# Fitting a minibinder to a DUF5615 surface

How does a small protein grip a surface that is partly oily and partly charged? The site on this DUF5615 domain-containing protein, from the Terrabacteria group, sets a leucine-rich helix beside a strand bearing arginines. Covering hydrocarbon tends to favor association, but taking water away from charges and backbone has a cost.

The target's sequence: MSSLRLRADVHISPLTVAALRLQGYDIVRTTDFLPATAADAEILELARVEGQVILTQDLDFSLLVALNNYGLPSLITLRLSSARPDVVAQRLLDVLLTVETELTEGAAITISDDSVRVRKLPIR

Our starting minibinder, 68 residues forming two helices and a long connecting loop: PSEAERRRILRRRKNELARIFLEYVFFPESGGWYDIPGGKPPPPRPPMTEAEIEALSAELRELLRLLQ

Predicted complex (target, then binder):
């Protein structure tokens, strides 16, 4: 199936994580291996070392990646109008089918209701 | 203003500048978009100059330091 390994930020619903797992994705939650107070930089380093793509709802991971010119980890930032876990999961499943290569090679992806924006990393 | 209010103002400023920075730096007119099902390309945007990028980067780093 997909070779992607995902790490969901604490704000991603456990129901969304479960839905992706049901479809065969390797996805873990950030708190599985780090305390809930872990800094974003620590989460980035863990994801980079483990070959994971970060799934998040805010821009702070993208900001750190851009400021430090990192090539990995890849990021998925959700900017959806609905917070319903089934809606979020379906949108993710649709998009992930189309961007696996980019996420494997290093990319920052922003998923909106009507658009997907992809930026190859590093940005400089 | 209280310390909590000052921190809220700084966080709002950081978020505003981060959105601008990421919009202009991550998604330059060329090479930043792919034709993906369900997605729409962003409108073309003029790139920031290197000086503008560096100034905004420095301000964002300072805001992040102040918010720690």
């Amino acid at each position: 199936m997909s070779s992607l390994r995902l790490r969901a930020d604490v704000h991603i619903s456990p129901l969304t994580v479960a839905a992706l797992r049901l479809q065969g994705y390797d996805i873990v939650r950030t708190t599985d291996f780090l305390p809930a107070t872990a800094a974003d930089a620590e989460i980035l380093e863990l994801a980079r070392v483990e070959g994971q793509v970060i799934l998040t709802q805010d821009l702070d991971f993208s900001l750190l990646v851009a400021l430090n010119n990192y090539g990995l980890p890849s990021l998925i930032t959700l900017r959806l109008s609905s917070a319903r876990p089934d809606v979020v999961a379906q949108r993710l499943l649709d998009v992930l089918l189309t961007v696996e290569t980019e996420l494997t090679e290093g990319a920052a992806i922003t998923i909106s209701d009507d658009s997907v924006r992809v930026r190859k990393l590093p940005i400089r | 203003p209280s310390e909590a209010e000052r921190r809220r103002i700084l966080r709002r400023r950081k978020n505003e500048l981060a959105r601008i920075f990421l919009e202009y730096v991550f998604f330059p007119e060329s090479g930043g978009w792919y034709d993906i099902p369900g997605g729409k390309p962003p409108p073309p945007r003029p790139p920031m100059t290197e000086a503008e990028i560096e100034a905004l980067s420095a301000e964002l780093r300072e805001l992040l330091r102040l918010l720690q």

Every structure and binding verdict here is computed, and none is measured. Each mutant is made from the running best and compared with it.

## Where the first helix meets the loop

Binder Phe27, at the start of the loop, rests against target Arg117 and Val118. Is p.Phe27Asp an improvement over the starting design? No, predicted binding is on par. Aspartate finds no steady partner, and binder Glu23 loses its salt bridge to target Arg117. Binder Trp33 now meets target Arg119, which may compensate.

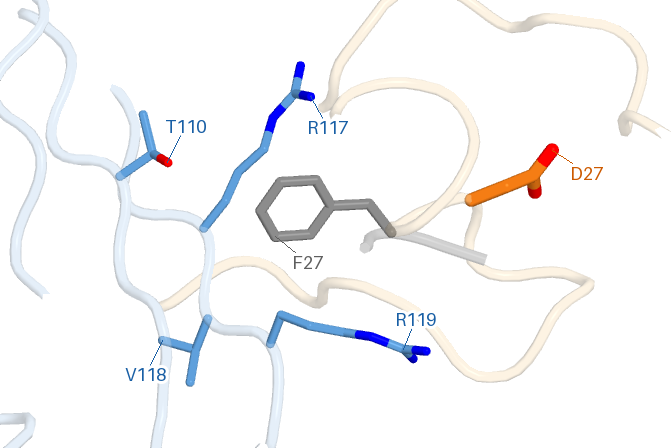
The p.Phe27Asp site, with the old side chain gray, the new one orange, and target Thr110, Arg117, Val118 and Arg119 blue. Throughout, dashed lines are the polar contacts of just the one model drawn; the description keeps to bonds found in a majority of the models.

Binder Phe26 ends the first helix, touching target Ser62, Ala66, Ala108, Arg119 and Ile123. Is p.Phe26Ile harmful or helpful to the complex? Very helpful, by prediction, and this mutant becomes the running best. Isoleucine keeps those neighbors except Ala108 and retains a backbone hydrogen bond to Arg119, while binder Ala18 reaches target Leu59. Some contacts nearby are lost, so the gain probably reflects how a more compact side chain seats the helix.

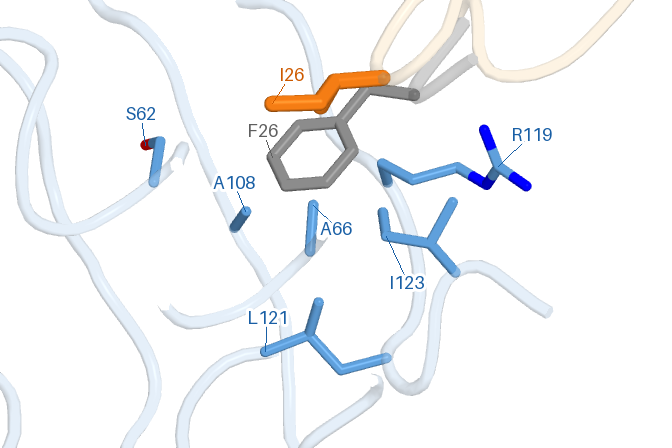
The p.Phe26Ile site among target Ser62, Ala66, Ala108, Arg119 and Ile123.

Farther along the loop, binder Ile36 now has no steady contact. If you tried p.Ile36Val, what would you anticipate? Essentially no change in predicted binding. Valine touches target Asp114, but a small hydrocarbon probably gains little beside an acid.

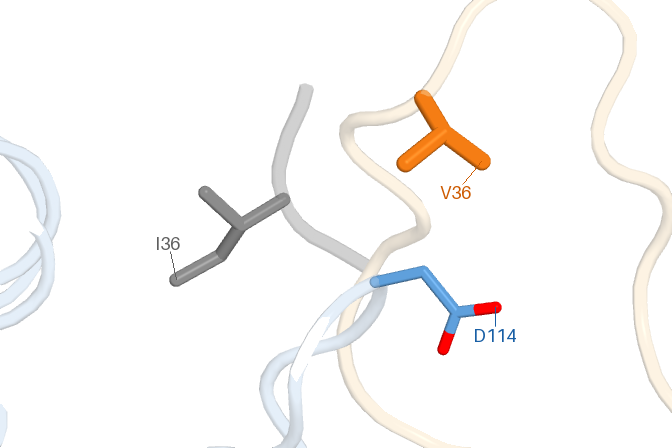
The p.Ile36Val site near target Asp114, with the old binder laid onto the new pose.

Binder Val25, in the first helix, hydrogen-bonds through its backbone to target Arg119. How would binding shift with p.Val25Met? It is predicted to weaken sharply. Methionine keeps that bond and reaches target Ile123 and Arg124, but binder Ile26 loses its own bond to Arg119, and binder Phe27 leaves target Val118. The longer side chain may push its neighbors out of place.

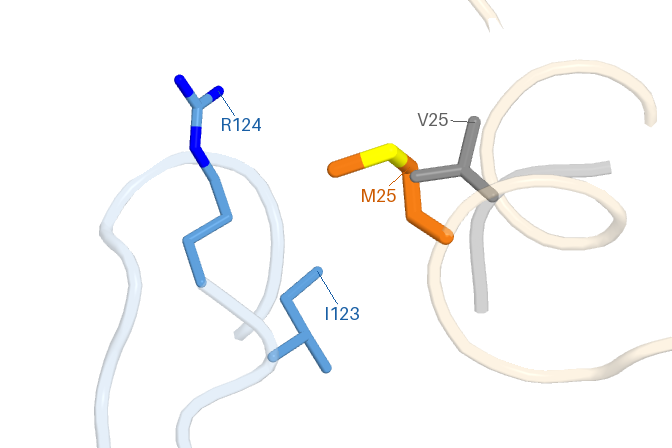
The p.Val25Met site beside target Ile123 and Arg124.

## The body of the loop

Binder Lys40 only grazes target Asp114. Does p.Lys40Glu improve on the running best? No, the two are modelled as about equal. Glutamate makes no lasting contact, suggesting that this position lies too far out for its charge to matter.

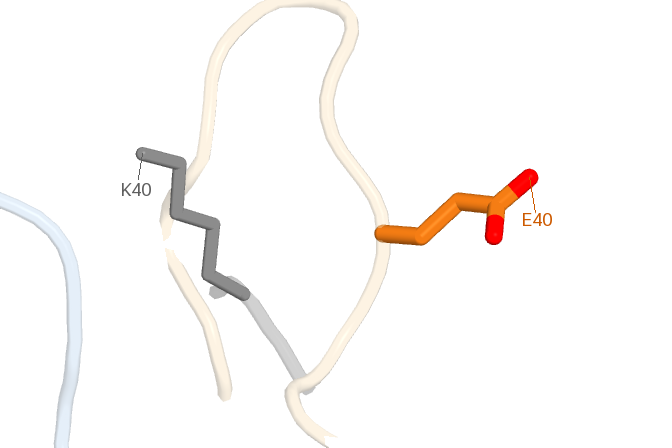
The p.Lys40Glu site, with the old binder laid onto the new pose and no target residue close enough to draw.

Binder Trp33 just brushes target Val118. Is p.Trp33Tyr harmful or helpful? Neither; the prediction is roughly neutral. Tyrosine hydrogen-bonds to target Thr98 and pairs backbones with target Val116. These bonds may do little more than replace bonds to water.

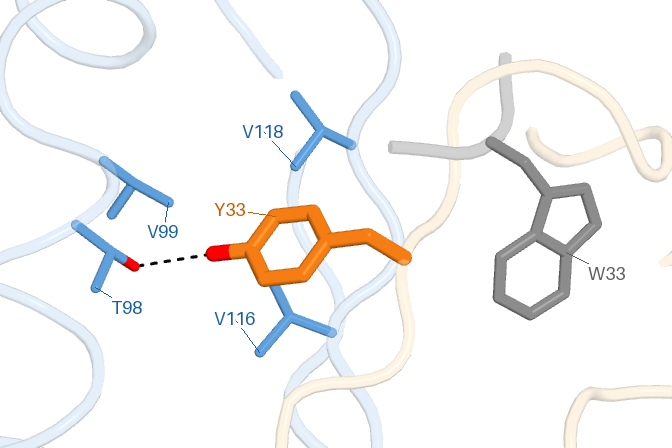
The p.Trp33Tyr site near target Thr98, Val99, Val116 and Val118, with the old binder laid onto the new pose.

## The helical face and its edge

Binder Arg19, in the first helix, leans on target Leu59. What would you expect from p.Arg19Glu? The computed result is an improvement, and the edit joins Ile26 in the running best. Glutamate keeps the Leu59 contact and forms a salt bridge with target Arg79, which binder Leu22 now touches too. Offering that arginine an opposite charge is the likely benefit.

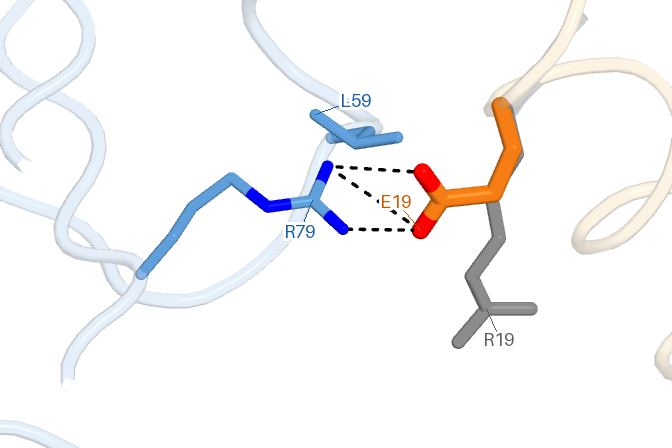
The p.Arg19Glu site with target Leu59 and Arg79.

In the second helix, the binder's Leu64 skims the target's Leu64 and Leu67. How would binding shift if the binder took on p.Leu64Phe? It is not expected to shift. The ring lies against target Asp60, Leu63, Leu64 and Leu67, and the contacts do not explain why this broader coverage brings no gain.

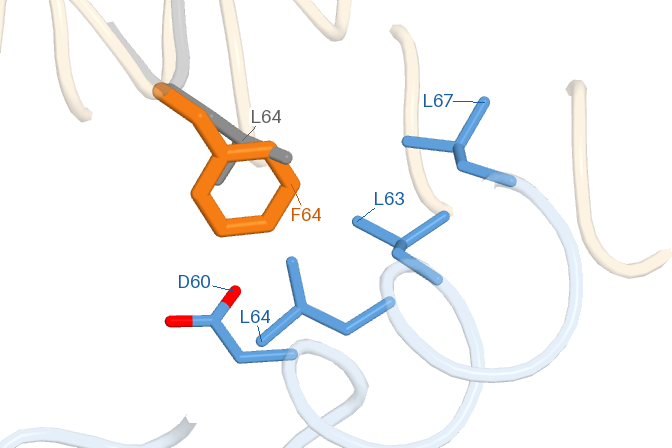
The binder's p.Leu64Phe site facing target Asp60, Leu63, Leu64 and Leu67.

Binder Ile26 nestles among target Ser62, Ala66, Arg119 and Ile123. Is p.Ile26Trp an improvement? No, it is a large predicted step backward. Tryptophan additionally reaches target Val65, Ala108 and Leu121, but the backbone hydrogen bond to Arg119 disappears, and binder Phe21 leaves target Ala66. The ring is probably too bulky for the helix to sit as before.

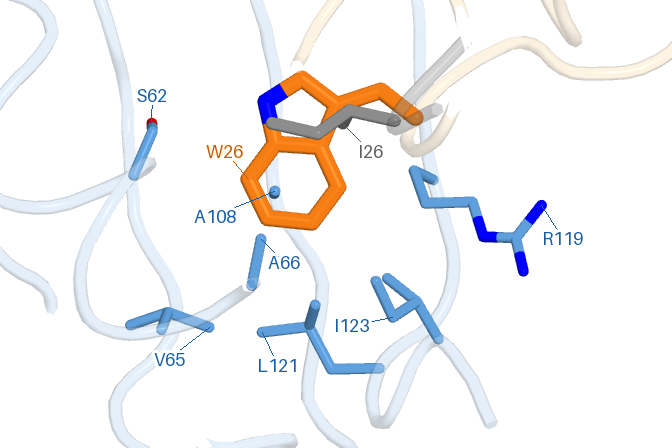
The p.Ile26Trp site among target Ser62, Val65, Ala66, Ala108, Arg119, Leu121 and Ile123.

Just past the helix, binder Phe27 now covers target Thr110, Arg117, Val118 and Arg119. Does p.Phe27Tyr harm or help the complex? Neither, in the model. Tyrosine keeps those contacts and adds hydrogen bonds to target Thr110 and the backbone of target Ala108, while binder Ile26 loses target Ile123. Gains and losses may cancel.

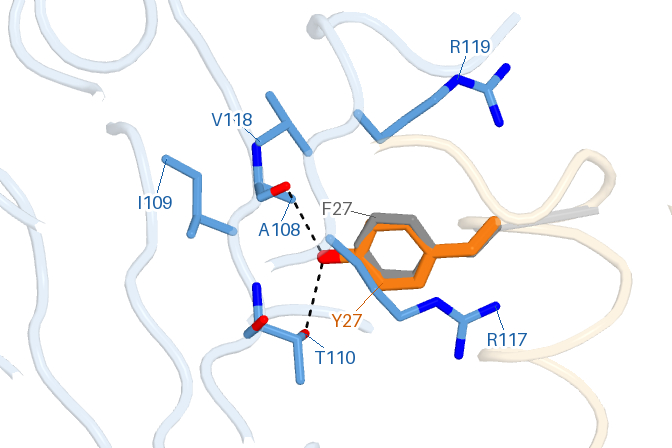
The p.Phe27Tyr site with target Ala108, Thr110, Arg117, Val118 and Arg119.

Binder Leu22, in the first helix, touches target Leu59 and Arg79. If you tried p.Leu22Val, what would you anticipate? Predicted binding is essentially unchanged. Valine keeps only Leu59, which may be enough, and the loop adjusts, with binder Asp35 pairing backbones with target Asp114.

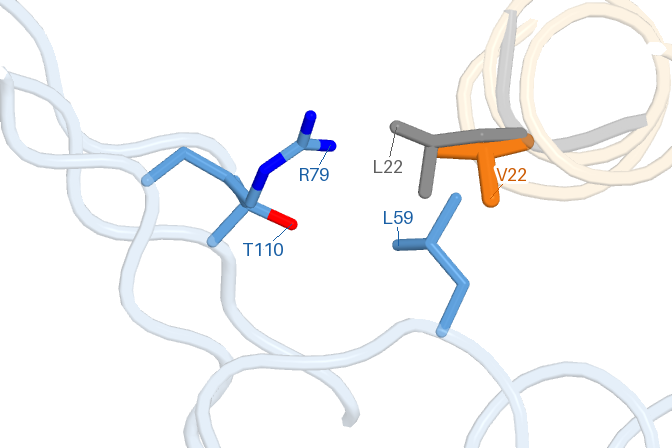
The p.Leu22Val site near target Leu59, Arg79 and Thr110.

Return to binder Ile26, with its contacts to target Ser62, Ala66, Arg119 and Ile123. How would binding respond to p.Ile26Asp? It is predicted to weaken greatly. Aspartate scarcely reaches target Thr110 and Arg119, the backbone hydrogen bond is gone, and the binder shifts its pose. Even with an arginine nearby, a short, charged side chain appears unable to replace hydrocarbon in this niche.

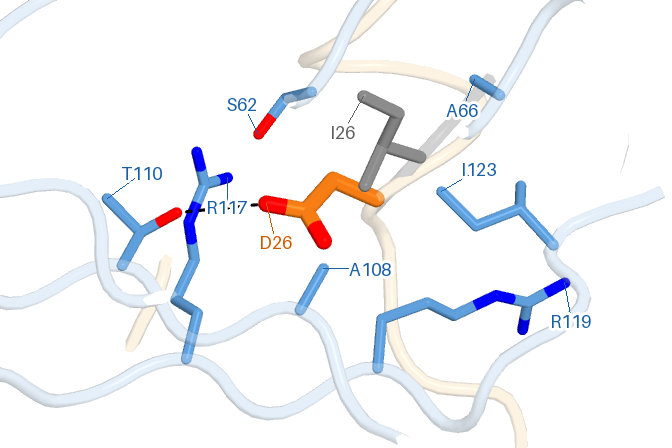
The p.Ile26Asp site with target Ser62, Ala66, Thr110, Arg119 and Ile123.

## The loop along the target's strand

With Glu19 in place, binder Trp33 touches target Val99 and Val118 and pairs backbones with target Val116. Is p.Trp33Tyr an improvement in this setting? No, it is again predicted to be on par. Tyrosine keeps Val99 and the backbone bond, trading contact with Val118 for Val116. Either ring seems adequate.

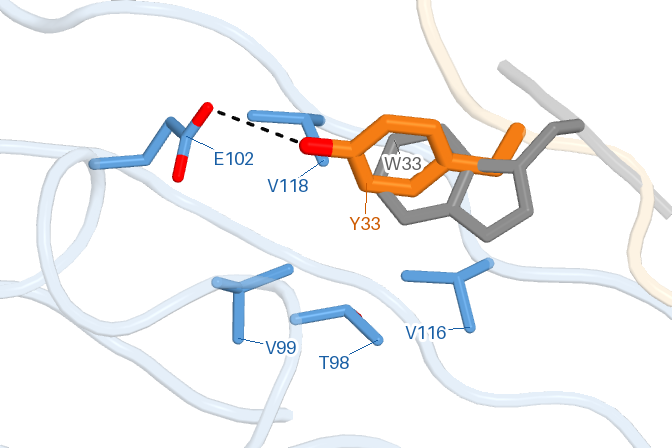
The p.Trp33Tyr site with target Thr98, Val99, Glu102, Val116 and Val118.

Binder Tyr34 rests on target Ser115. Is p.Tyr34Arg harmful or helpful? The computed effect is roughly neutral. Arginine forms a salt bridge with target Glu102, pairs backbones with target Val116 and touches target Val118, which binder Trp33 gives up. The loop may simply exchange one comparable arrangement for another.

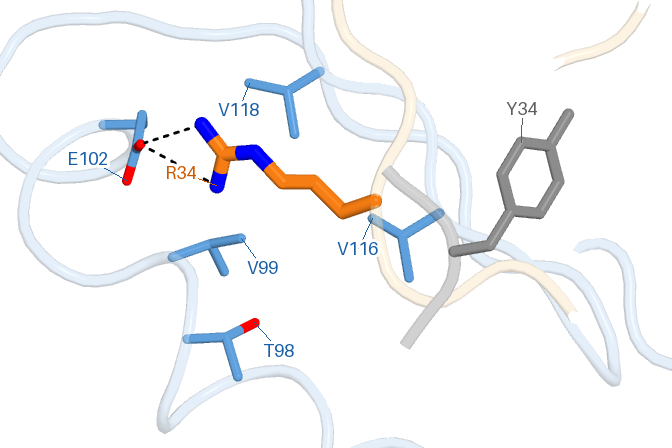
The p.Tyr34Arg site near target Glu102, Val116 and Val118, with the old binder laid onto the new pose.

What would you anticipate from p.Tyr34Phe, which takes the hydroxyl off that same ring beside target Ser115? Essentially no predicted change. Phenylalanine holds no steady contact, so the original one probably contributes little.

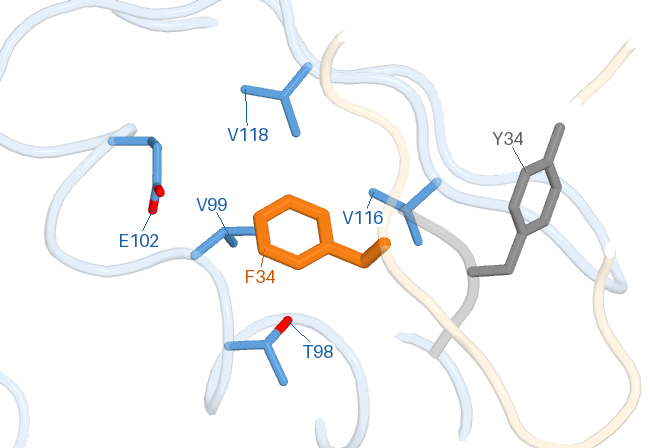
The p.Tyr34Phe site near target Val99, Glu102 and Val118, with the old binder laid onto the new pose.

How would binding shift with p.Tyr34Gly, which removes the side chain beside target Ser115 altogether? It is expected to stay about the same. Glycine has no stable partner either, and together these mutants suggest that the running best does not depend on this side chain.

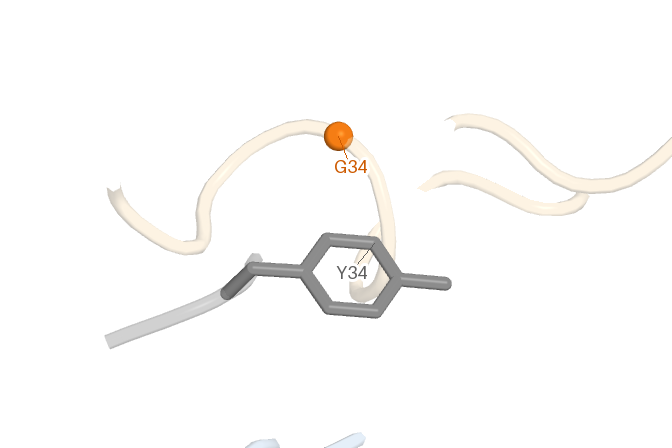
The p.Tyr34Gly site, with the old binder laid onto the new pose and no target residue close enough to draw.

Binder Pro37 has no steady hold on the target. Is p.Pro37Glu an improvement over the running best? Yes, a predicted improvement, and the edit is carried forward. On the target, glutamate forms a salt bridge with Arg91, hydrogen-bonds to the backbone of Ser115 and touches Val116. Binder Arg45 also no longer sits near the like charge of target Arg117. Both the new charge pair and release from proline's rigid ring may help the loop settle.

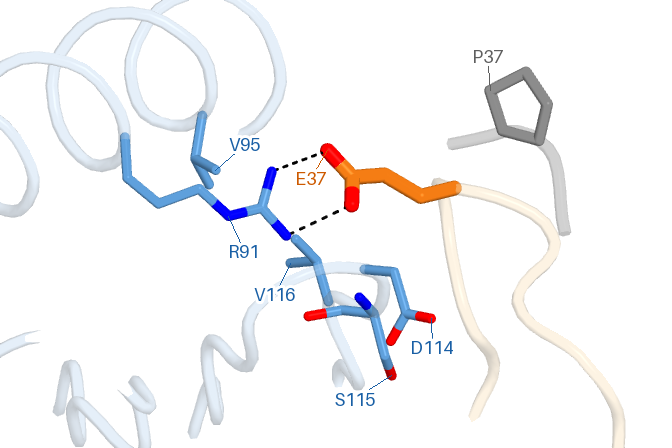
The p.Pro37Glu site near target Arg91, Ser115 and Val116, with the old binder laid onto the new pose.

## The second helix

Binder Ser57 makes glancing contact with target Leu67. Is p.Ser57Glu harmful or helpful? Neither, by prediction. Glutamate lies against Leu67 and forms a salt bridge with target Arg124, but a pair at the target's chain end may be too exposed or mobile to add much.

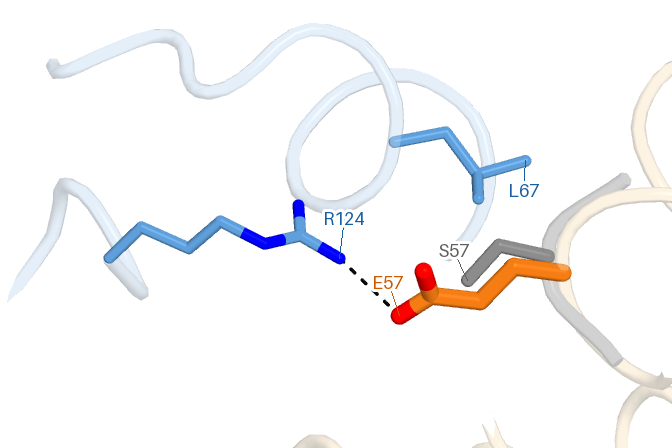
The p.Ser57Glu site with target Leu67 and Arg124.

## The interface as a whole

The best design overall carries p.Phe26Ile, p.Arg19Glu and p.Pro37Glu. It is predicted to bind far better than the start, with a confidently modelled interface.

Its sequence: PSEAERRRILRRRKNELAEIFLEYVIFPESGGWYDIEGGKPPPPRPPMTEAEIEALSAELRELLRLLQ

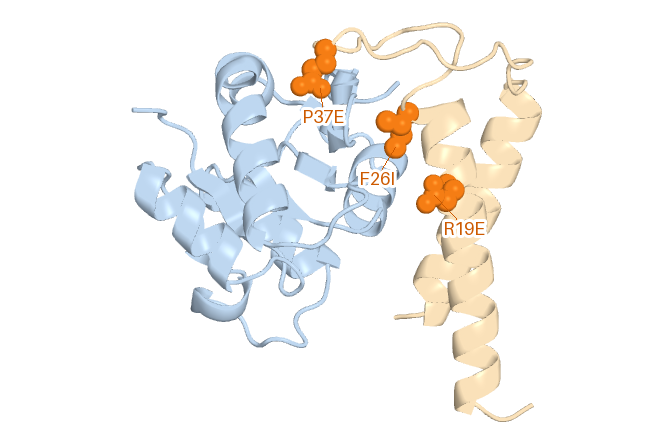
The final complex, with the target pale blue, the binder pale orange and the side chains that differ from the start as orange spheres.

So what does this target want? In the modelled complex, binder Ala18, Phe21, Leu22 and Leu60 cover the target's leucine-rich helix, flanked by salt bridges from binder Lys14 and Glu23 to target Asp60 and Arg117. Of these positions only 22 is varied, and it accepts valine. Along the strand, binder Tyr34 and Ile36 pair backbones with target Val118 and Val116.

The predictions favor a compact hydrophobic side chain at binder position 26, with isoleucine well ahead of phenylalanine, tryptophan and aspartate. They also favor glutamates at 19 and 37, facing target Arg79 and Arg91, and they tolerate the substitutions tried at binder positions 27, 33, 34, 36, 40, 57 and 64. They argue against methionine at 25 and against great bulk or negative charge at 26, all of which cost residue 26 its backbone hydrogen bond to target Arg119. An added contact, even a salt bridge, does not by itself promise better predicted binding, so always ask what happens to its neighbors.